# Shaping a nanobody against spermidine N(1)-acetyltransferase

Our target is a spermidine N(1)-acetyltransferase from an unclassified member of the Actinomycetota.

Target sequence: MGKIELYKNTLLNGTMVSLRKIRKNDLKSCIKWFRDPDVAKFLSNSVKNMTEERELEWFNFINSSGCDIVFAIISKCDGQYIGNCGLHKIDWKEKRCEFGIFIGNKKYWNKGYGTDTLKTVIDFAFFSLGLEKIKLLVYEYNHRAIKVYENCGFAPVDKLKNYHLYNNIYWDTYVMEKNAII

The site spans helices, strands and loops, mixing charged side chains with aromatic ones. The binder is a 124-residue nanobody, numbered sequentially along its chain, with binding loops CDR1, CDR2 and CDR3.

Starting sequence: QVQLVESGGGLVQTGDSLRLSCAASGRTLLIEIMGWFRQAPGKERELVAAIIVDVGHTYYADFAKGRFTISRDNAKNMLYLRMSSLKPEDTAVYYCAANLLGTGSVLRDSYDYWGQGTQVTVSS

Backbone model:
Amino acid sequence: MGKIELYKNTLLNGTMVSLRKIRKNDLKSCIKWFRDPDVAKFLSNSVKNMTEERELEWFNFINSSGCDIVFAIISKCDGQYIGNCGLHKIDWKEKRCEFGIFIGNKKYWNKGYGTDTLKTVIDFAFFSLGLEKIKLLVYEYNHRAIKVYENCGFAPVDKLKNYHLYNNIYWDTYVMEKNAII
Amino acid sequence: QVQLVESGGGLVQTGDSLRLSCAASGRTLLIEIMGWFRQAPGKERELVAAIIVDVGHTYYADFAKGRFTISRDNAKNMLYLRMSSLKPEDTAVYYCAANLLGTGSVLRDSYDYWGQGTQVTVSS
Repeated sequence: MGKIELYKNTLLNGTMVSLRKIRKNDLKSCIKWFRDPDVAKFLSNSVKNMTEERELEWFNFINSSGCDIVFAIISKCDGQYIGNCGLHKIDWKEKRCEFGIFIGNKKYWNKGYGTDTLKTVIDFAFFSLGLEKIKLLVYEYNHRAIKVYENCGFAPVDKLKNYHLYNNIYWDTYVMEKNAII
Repeated sequence: QVQLVESGGGLVQTGDSLRLSCAASGRTLLIEIMGWFRQAPGKERELVAAIIVDVGHTYYADFAKGRFTISRDNAKNMLYLRMSSLKPEDTAVYYCAANLLGTGSVLRDSYDYWGQGTQVTVSS
């Protein structure tokens, strides 16, 4: 059994969230969330056409992956499944990864769940996995997420001009990074 | 696990048109983004064009706008690059690349899967 399988099965605890391994039964909630335009606005364009078959194939791929770890975000106060987060493209040799998150249940927006999840995953990435750099992409119109990332120590390092089409407008995508404190 | 195989490269004259093809196989249901890249001798690999496969949104490098067209046949898992008005500076090895769902980016250095490349040479 590889080290990544132990990490995938680890329960992570923040102050407001518990992060557990994603389960097959979580996928129906994801499909429902992706069909909400308010949620999909901040995600890849590919989620708008997501099917159950495609989502299940993704789930099976993630479970067998040596470089992806995906958690379900659980609200501690009421036990509700509210979104996903993960570390992707983990490069064990160069000690870096990419981060992704969404809170699908809008009831939990703007209440600190995203920030708590991000801090929990940062600690896991740097101290449990021994990684040295976390990269993420964020659309320029996602002002709230950009502010959260900045407050957690991410800084912009690149801008992909006009790489994202939304509402018939081409938007920039920011690349932001955080390094482990040395 | 995705395999990508390019074809259609060759030697052409300045001003000619050429169509490159890329056949995708394996876990193609997971493909989110496909792209064409090129690398001239002694230069870094650079993006030519990319497409988000399920919605058809496209991106082009400045040098490709107006001359090159990226397209995909989803049923056949084929990616195409139609190149017109070719110039000697378009001479390069052209690569097909793909990113999977949840790892997607059009960034030139972040694609997960790459083909072997096909040589395009444009003579003056």

Every structure and outcome here comes from computation, with nothing measured at the bench. Each round makes changes to the current lead, the best binder so far, and is judged against it.

## Round 1

Are T103->G and V106->I likely to harm binding? No, they are predicted to be neutral, and the starting design remains the current lead.

In CDR3, T103 rests against target H88. Glycine gives that up for a backbone hydrogen bond to target K89, and the binder shifts. At position 106, either branched hydrophobic side chain meets target Y163.

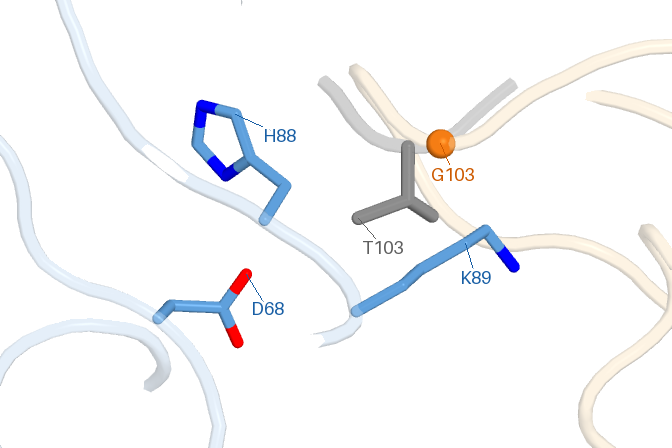
T103->G near target D68, H88 and K89, with the old side chain gray, the new orange and target residues blue. These views use one predicted model apiece and draw its polar contacts as dashes; the text follows the consensus of the predictions, so the two can differ.

## Round 2

Do I33->T and V55->T damage binding? They don't; predicted binding is stable, and we keep the current lead.

Binder position 33 has no lasting contact either way. In CDR2, threonine resembles valine in shape and still lies against target N45, which may explain the tolerance.

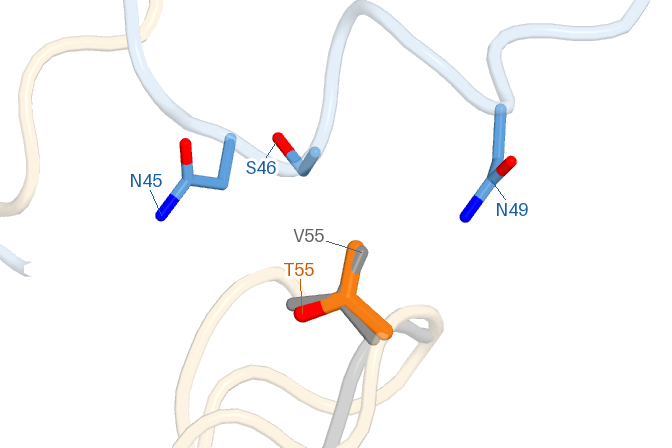
V55->T beside target N45, S46 and N49.

## Round 3

Do L101->I and Y113->H strengthen binding? No, predicted binding gets weaker, so neither is kept.

L101 in CDR3 nestles against target M50, R54 and W58. Isoleucine, branching closer to the backbone, retains only M50. Since binder position 113 makes no consistent contact, the altered shape at 101 is the likelier cause.

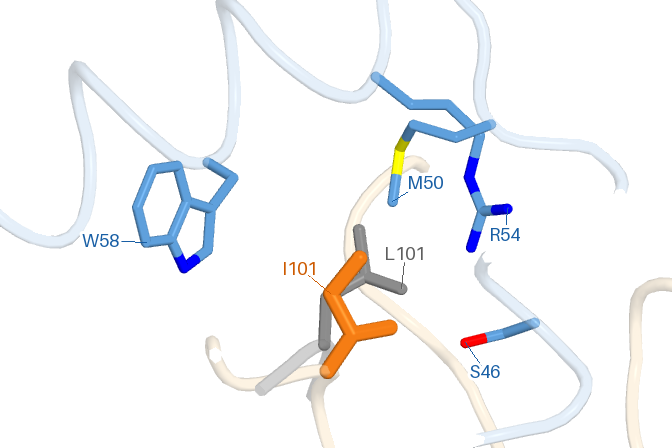
L101->I among target S46, M50, R54 and W58.

## Round 4

Do L101->M and S110->R favor or disfavor binding? They are predicted to disfavor it strongly, and both are dropped.

The variant cannot be placed reliably on the target. Flexible methionine may fit leucine's niche poorly, or arginine may disturb the backbone hydrogen bond from S110 to target K89. We cannot tell which.

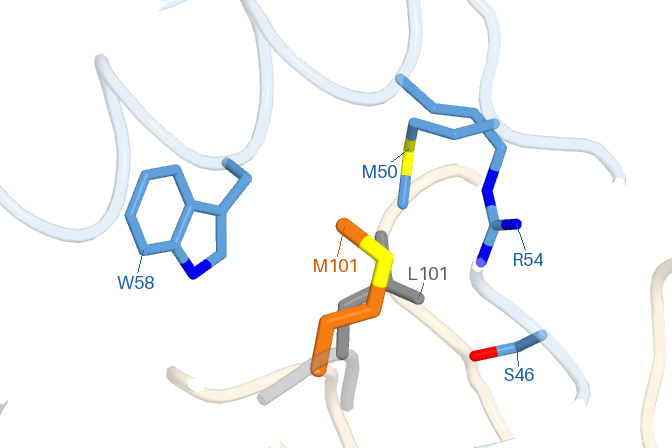
L101->M with target S46, M50, R54 and W58.

## Round 5

Are G102->R and T103->F likely to hurt binding? No, they are predicted to help, and this variant becomes the current lead.

G102 only grazes target H88. Arginine lies against target F61, H88 and K89 and forms a salt bridge with target D68, despite K89's nearby positive charge. Next door, phenylalanine trades threonine's H88 contact for the target's aromatic F34, W58 and F102. Binder L101 also gains a backbone hydrogen bond to W58. Charge pairing and ring burial could both contribute.

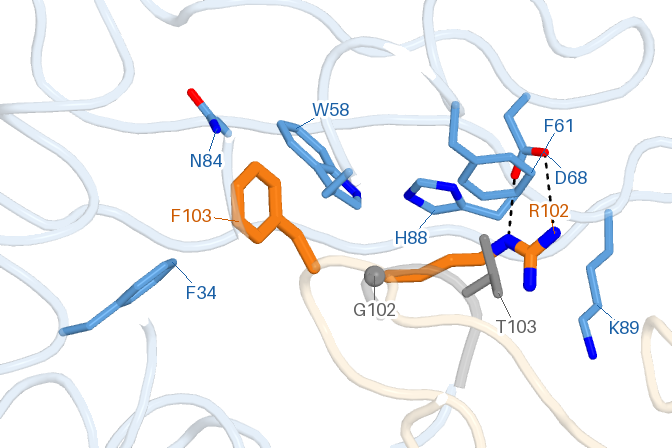
T103->F and G102->R near target F34, W58, F61, D68, H88 and K89, with the old binder overlaid on the new pose.

## Round 6

Would L100->S and R108->K damage binding? They would; predicted binding suffers badly, and the current lead stands.

In CDR3, L100 covers target F61, while R108 pairs with target E98 and touches target L137. Small, polar serine may leave F61 exposed, and lysine may pair differently, but there is no dependable structure to check.

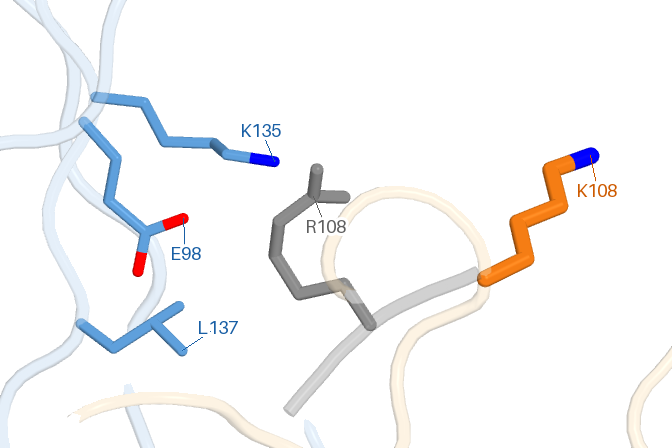
R108->K near target E98, K135 and L137.

## Round 7

Does binding strengthen with L30->F and D112->L? No, it is predicted to weaken sharply, so we discard both.

L30 in CDR1 fits against target E57, W58 and F61, whereas D112 in CDR3 merely brushes target K89. A rigid ring may be too bulky at position 30, although the variant's placement is too uncertain to show this.

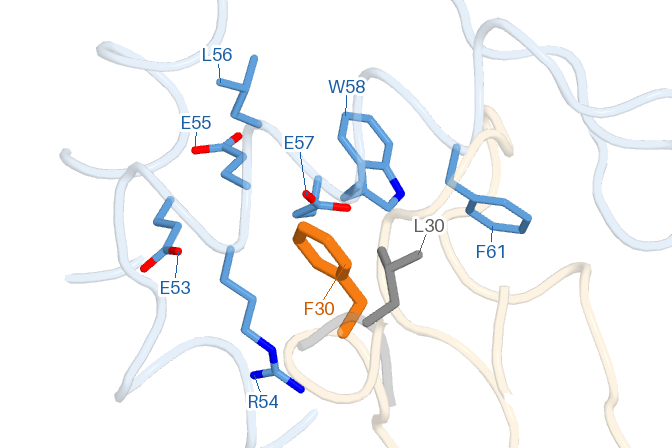
L30->F near target E57, W58 and F61, with the variant overlaid on the earlier pose.

## Round 8

Is binding favored or disfavored by I31->Q and F103->Q? Neither, the prediction says, and the current lead stays.

Binder position 31 loses its backbone hydrogen bond to target R54, and L101 loses its hold on target W58. Yet Q103 still lies against target F34 and W58 and adds a hydrogen bond to target E55, perhaps compensating. An aromatic ring seems optional here.

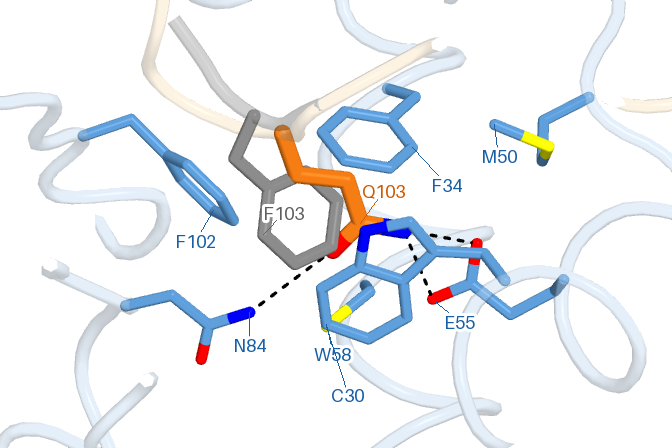
F103->Q among target F34, M50, E55, W58 and F102.

## Round 9

Should we expect harm from L30->D and D54->N? Yes, severe harm to binding is predicted, and neither is kept.

No trustworthy arrangement emerges. Aspartate at 30 would replace hydrophobic packing with a negative charge beside target E57, while asparagine in CDR2 would forfeit D54's salt bridge with target R54. Either could be costly.

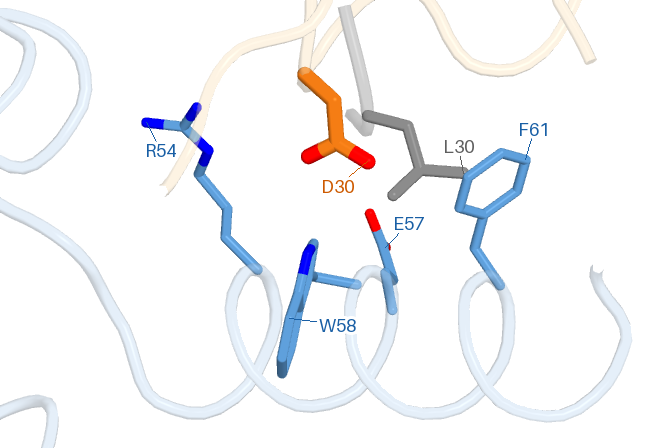
L30->D beside target R54, E57, W58 and F61.

## Round 10

Do L100->V and G104->Y damage binding? They don't; predicted binding improves, and both enter the current lead.

Valine preserves leucine's contact with target F61. G104 scarcely reaches target L43, but tyrosine lies against target H88, G100 and F102 and hydrogen-bonds to H88. Filling that space over the strands plausibly drives the gain, though the changes are not tested separately.

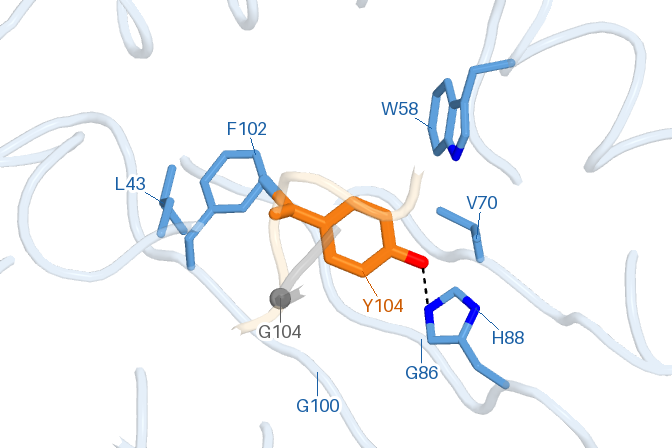
G104->Y near target L43, H88, G100 and F102.

## Round 11

Do L29->A and V55->Y tighten binding? No, modelled binding gets weaker, and we leave them behind.

In CDR1, alanine keeps the backbone hydrogen bond to target R54 but loses leucine's packing along target E53, R54 and E57. Binder R27 also loses its salt bridge to E57. Y55 adds hydrogen bonds to target N45 and N49, apparently too little compensation.

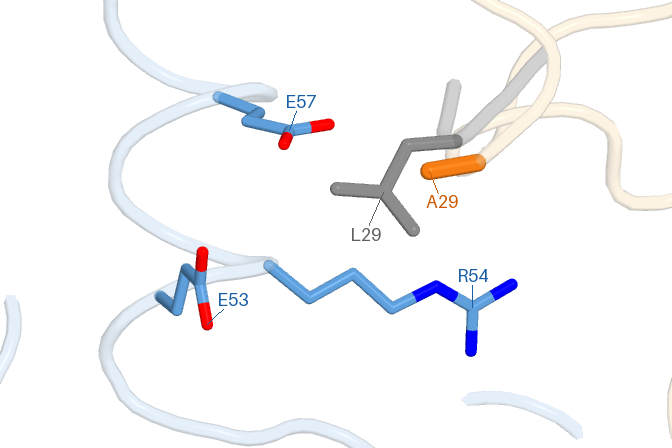
L29->A beside target E53, R54 and E57.

## Round 12

Do S105->N and R108->M work for or against binding? They are predicted to do neither, so the current lead is unchanged.

Binder position 105 has little contact to lose. Methionine gives up R108's packing and its salt bridge with target E98, while binder L107 settles against target E98 and L137. That bridge looks dispensable, which casts suspicion on L100->S in round 6.

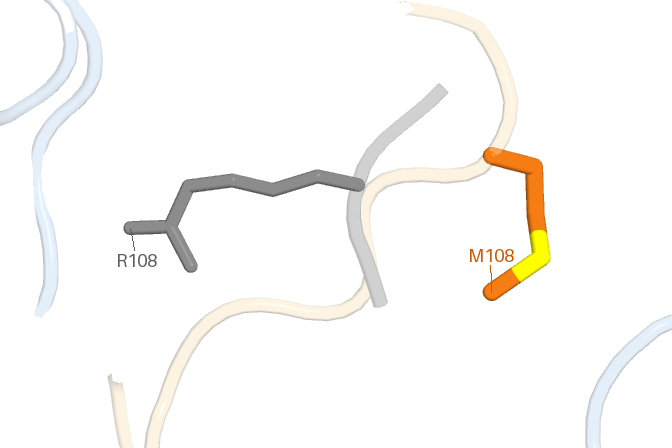
R108->M with the old binder overlaid on the new pose and no target residue near enough to draw.

## Round 13

Are R27->K and Y104->S likely to be harmful? Yes, predicted binding falls steeply, and both are rejected.

Lysine keeps the charge in CDR1 but not the salt bridge to target E57. Serine loses tyrosine's packing and hydrogen bond at target H88, and the binder shifts. This fits an important role for the ring without isolating it.

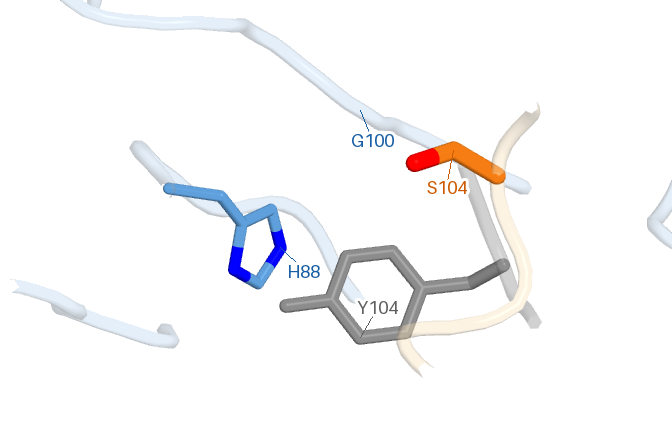
Y104->S near target H88 and G100, with the old binder overlaid on the new pose.

## Round 14

Does binding suffer with R27->N and L101->D? It does, heavily, in the prediction, and the current lead holds.

Asparagine no longer reaches target E57. Aspartate abandons target M50, R54 and W58 for a hydrogen bond to target S46, and the binder moves. A charged group probably suits leucine's largely hydrophobic niche poorly.

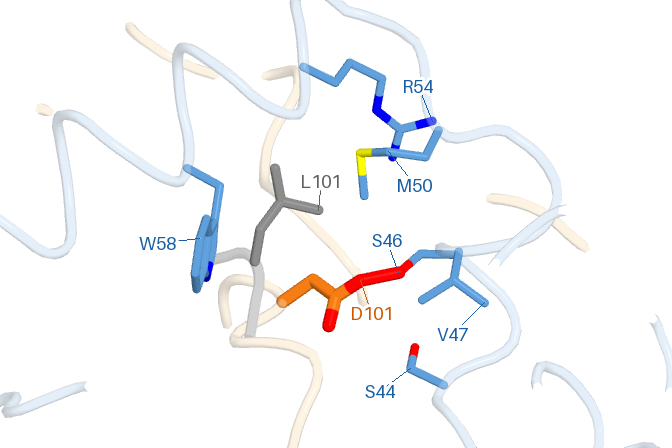
L101->D among target S46, M50, R54 and W58.

## Round 15

Do E32->Y and D54->M strengthen binding? No, it is computed to be far weaker, so neither is adopted.

Tyrosine in CDR1 loses E32's hydrogen bonds to target S44 and S46. Methionine touches target S46, N49 and R54 but cannot reproduce D54's salt bridge. Added packing seems a poor substitute for these polar pairings.

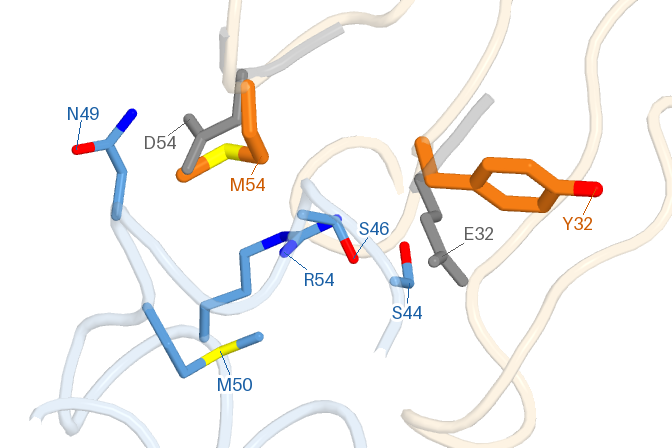
D54->M and E32->Y near target S44, S46, N49, M50 and R54.

## What does this target want?

The best design comes from round 10 and carries L100->V, G102->R, T103->F and G104->Y. It is predicted to bind far better than the start, with moderate confidence in its interface.

Final sequence: QVQLVESGGGLVQTGDSLRLSCAASGRTLLIEIMGWFRQAPGKERELVAAIIVDVGHTYYADFAKGRFTISRDNAKNMLYLRMSSLKPEDTAVYYCAANVLRFYSVLRDSYDYWGQGTQVTVSS

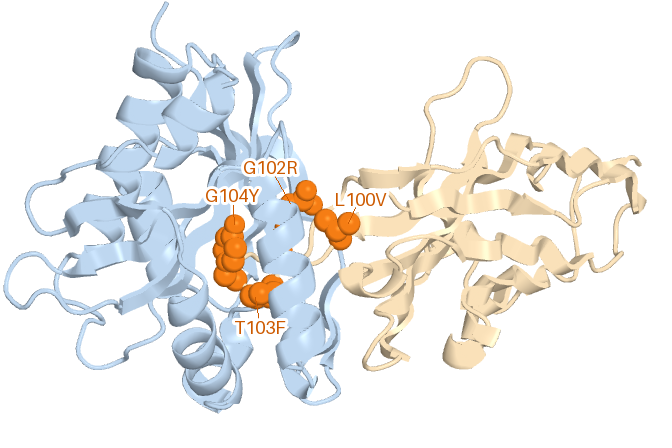
The final complex, with the target pale blue, the binder pale orange and side chains that differ from the start as orange spheres.

The predictions favor a CDR3 that fills the space between the target's helices and strands. That means valine or leucine at 100 against target F61, leucine at 101 against target M50 and W58, and arginine at 102 facing target D68. Position 103 takes phenylalanine or glutamine near target F34, and 104 takes tyrosine at target H88.

In the other loops, they favor keeping leucines at 29 and 30 along the helix, R27 opposite target E57, E32 beside target S44 and S46, and D54 opposite target R54. Binder positions 33, 105 and 106 appear more forgiving.

Because the changes come in pairs, each preference is an inference. Together, the predictions argue against reshaping those leucines, putting small polar or acidic residues at hydrophobic contacts, shrinking Y104, or trading the polar pairings of CDR1 and CDR2 for bulk.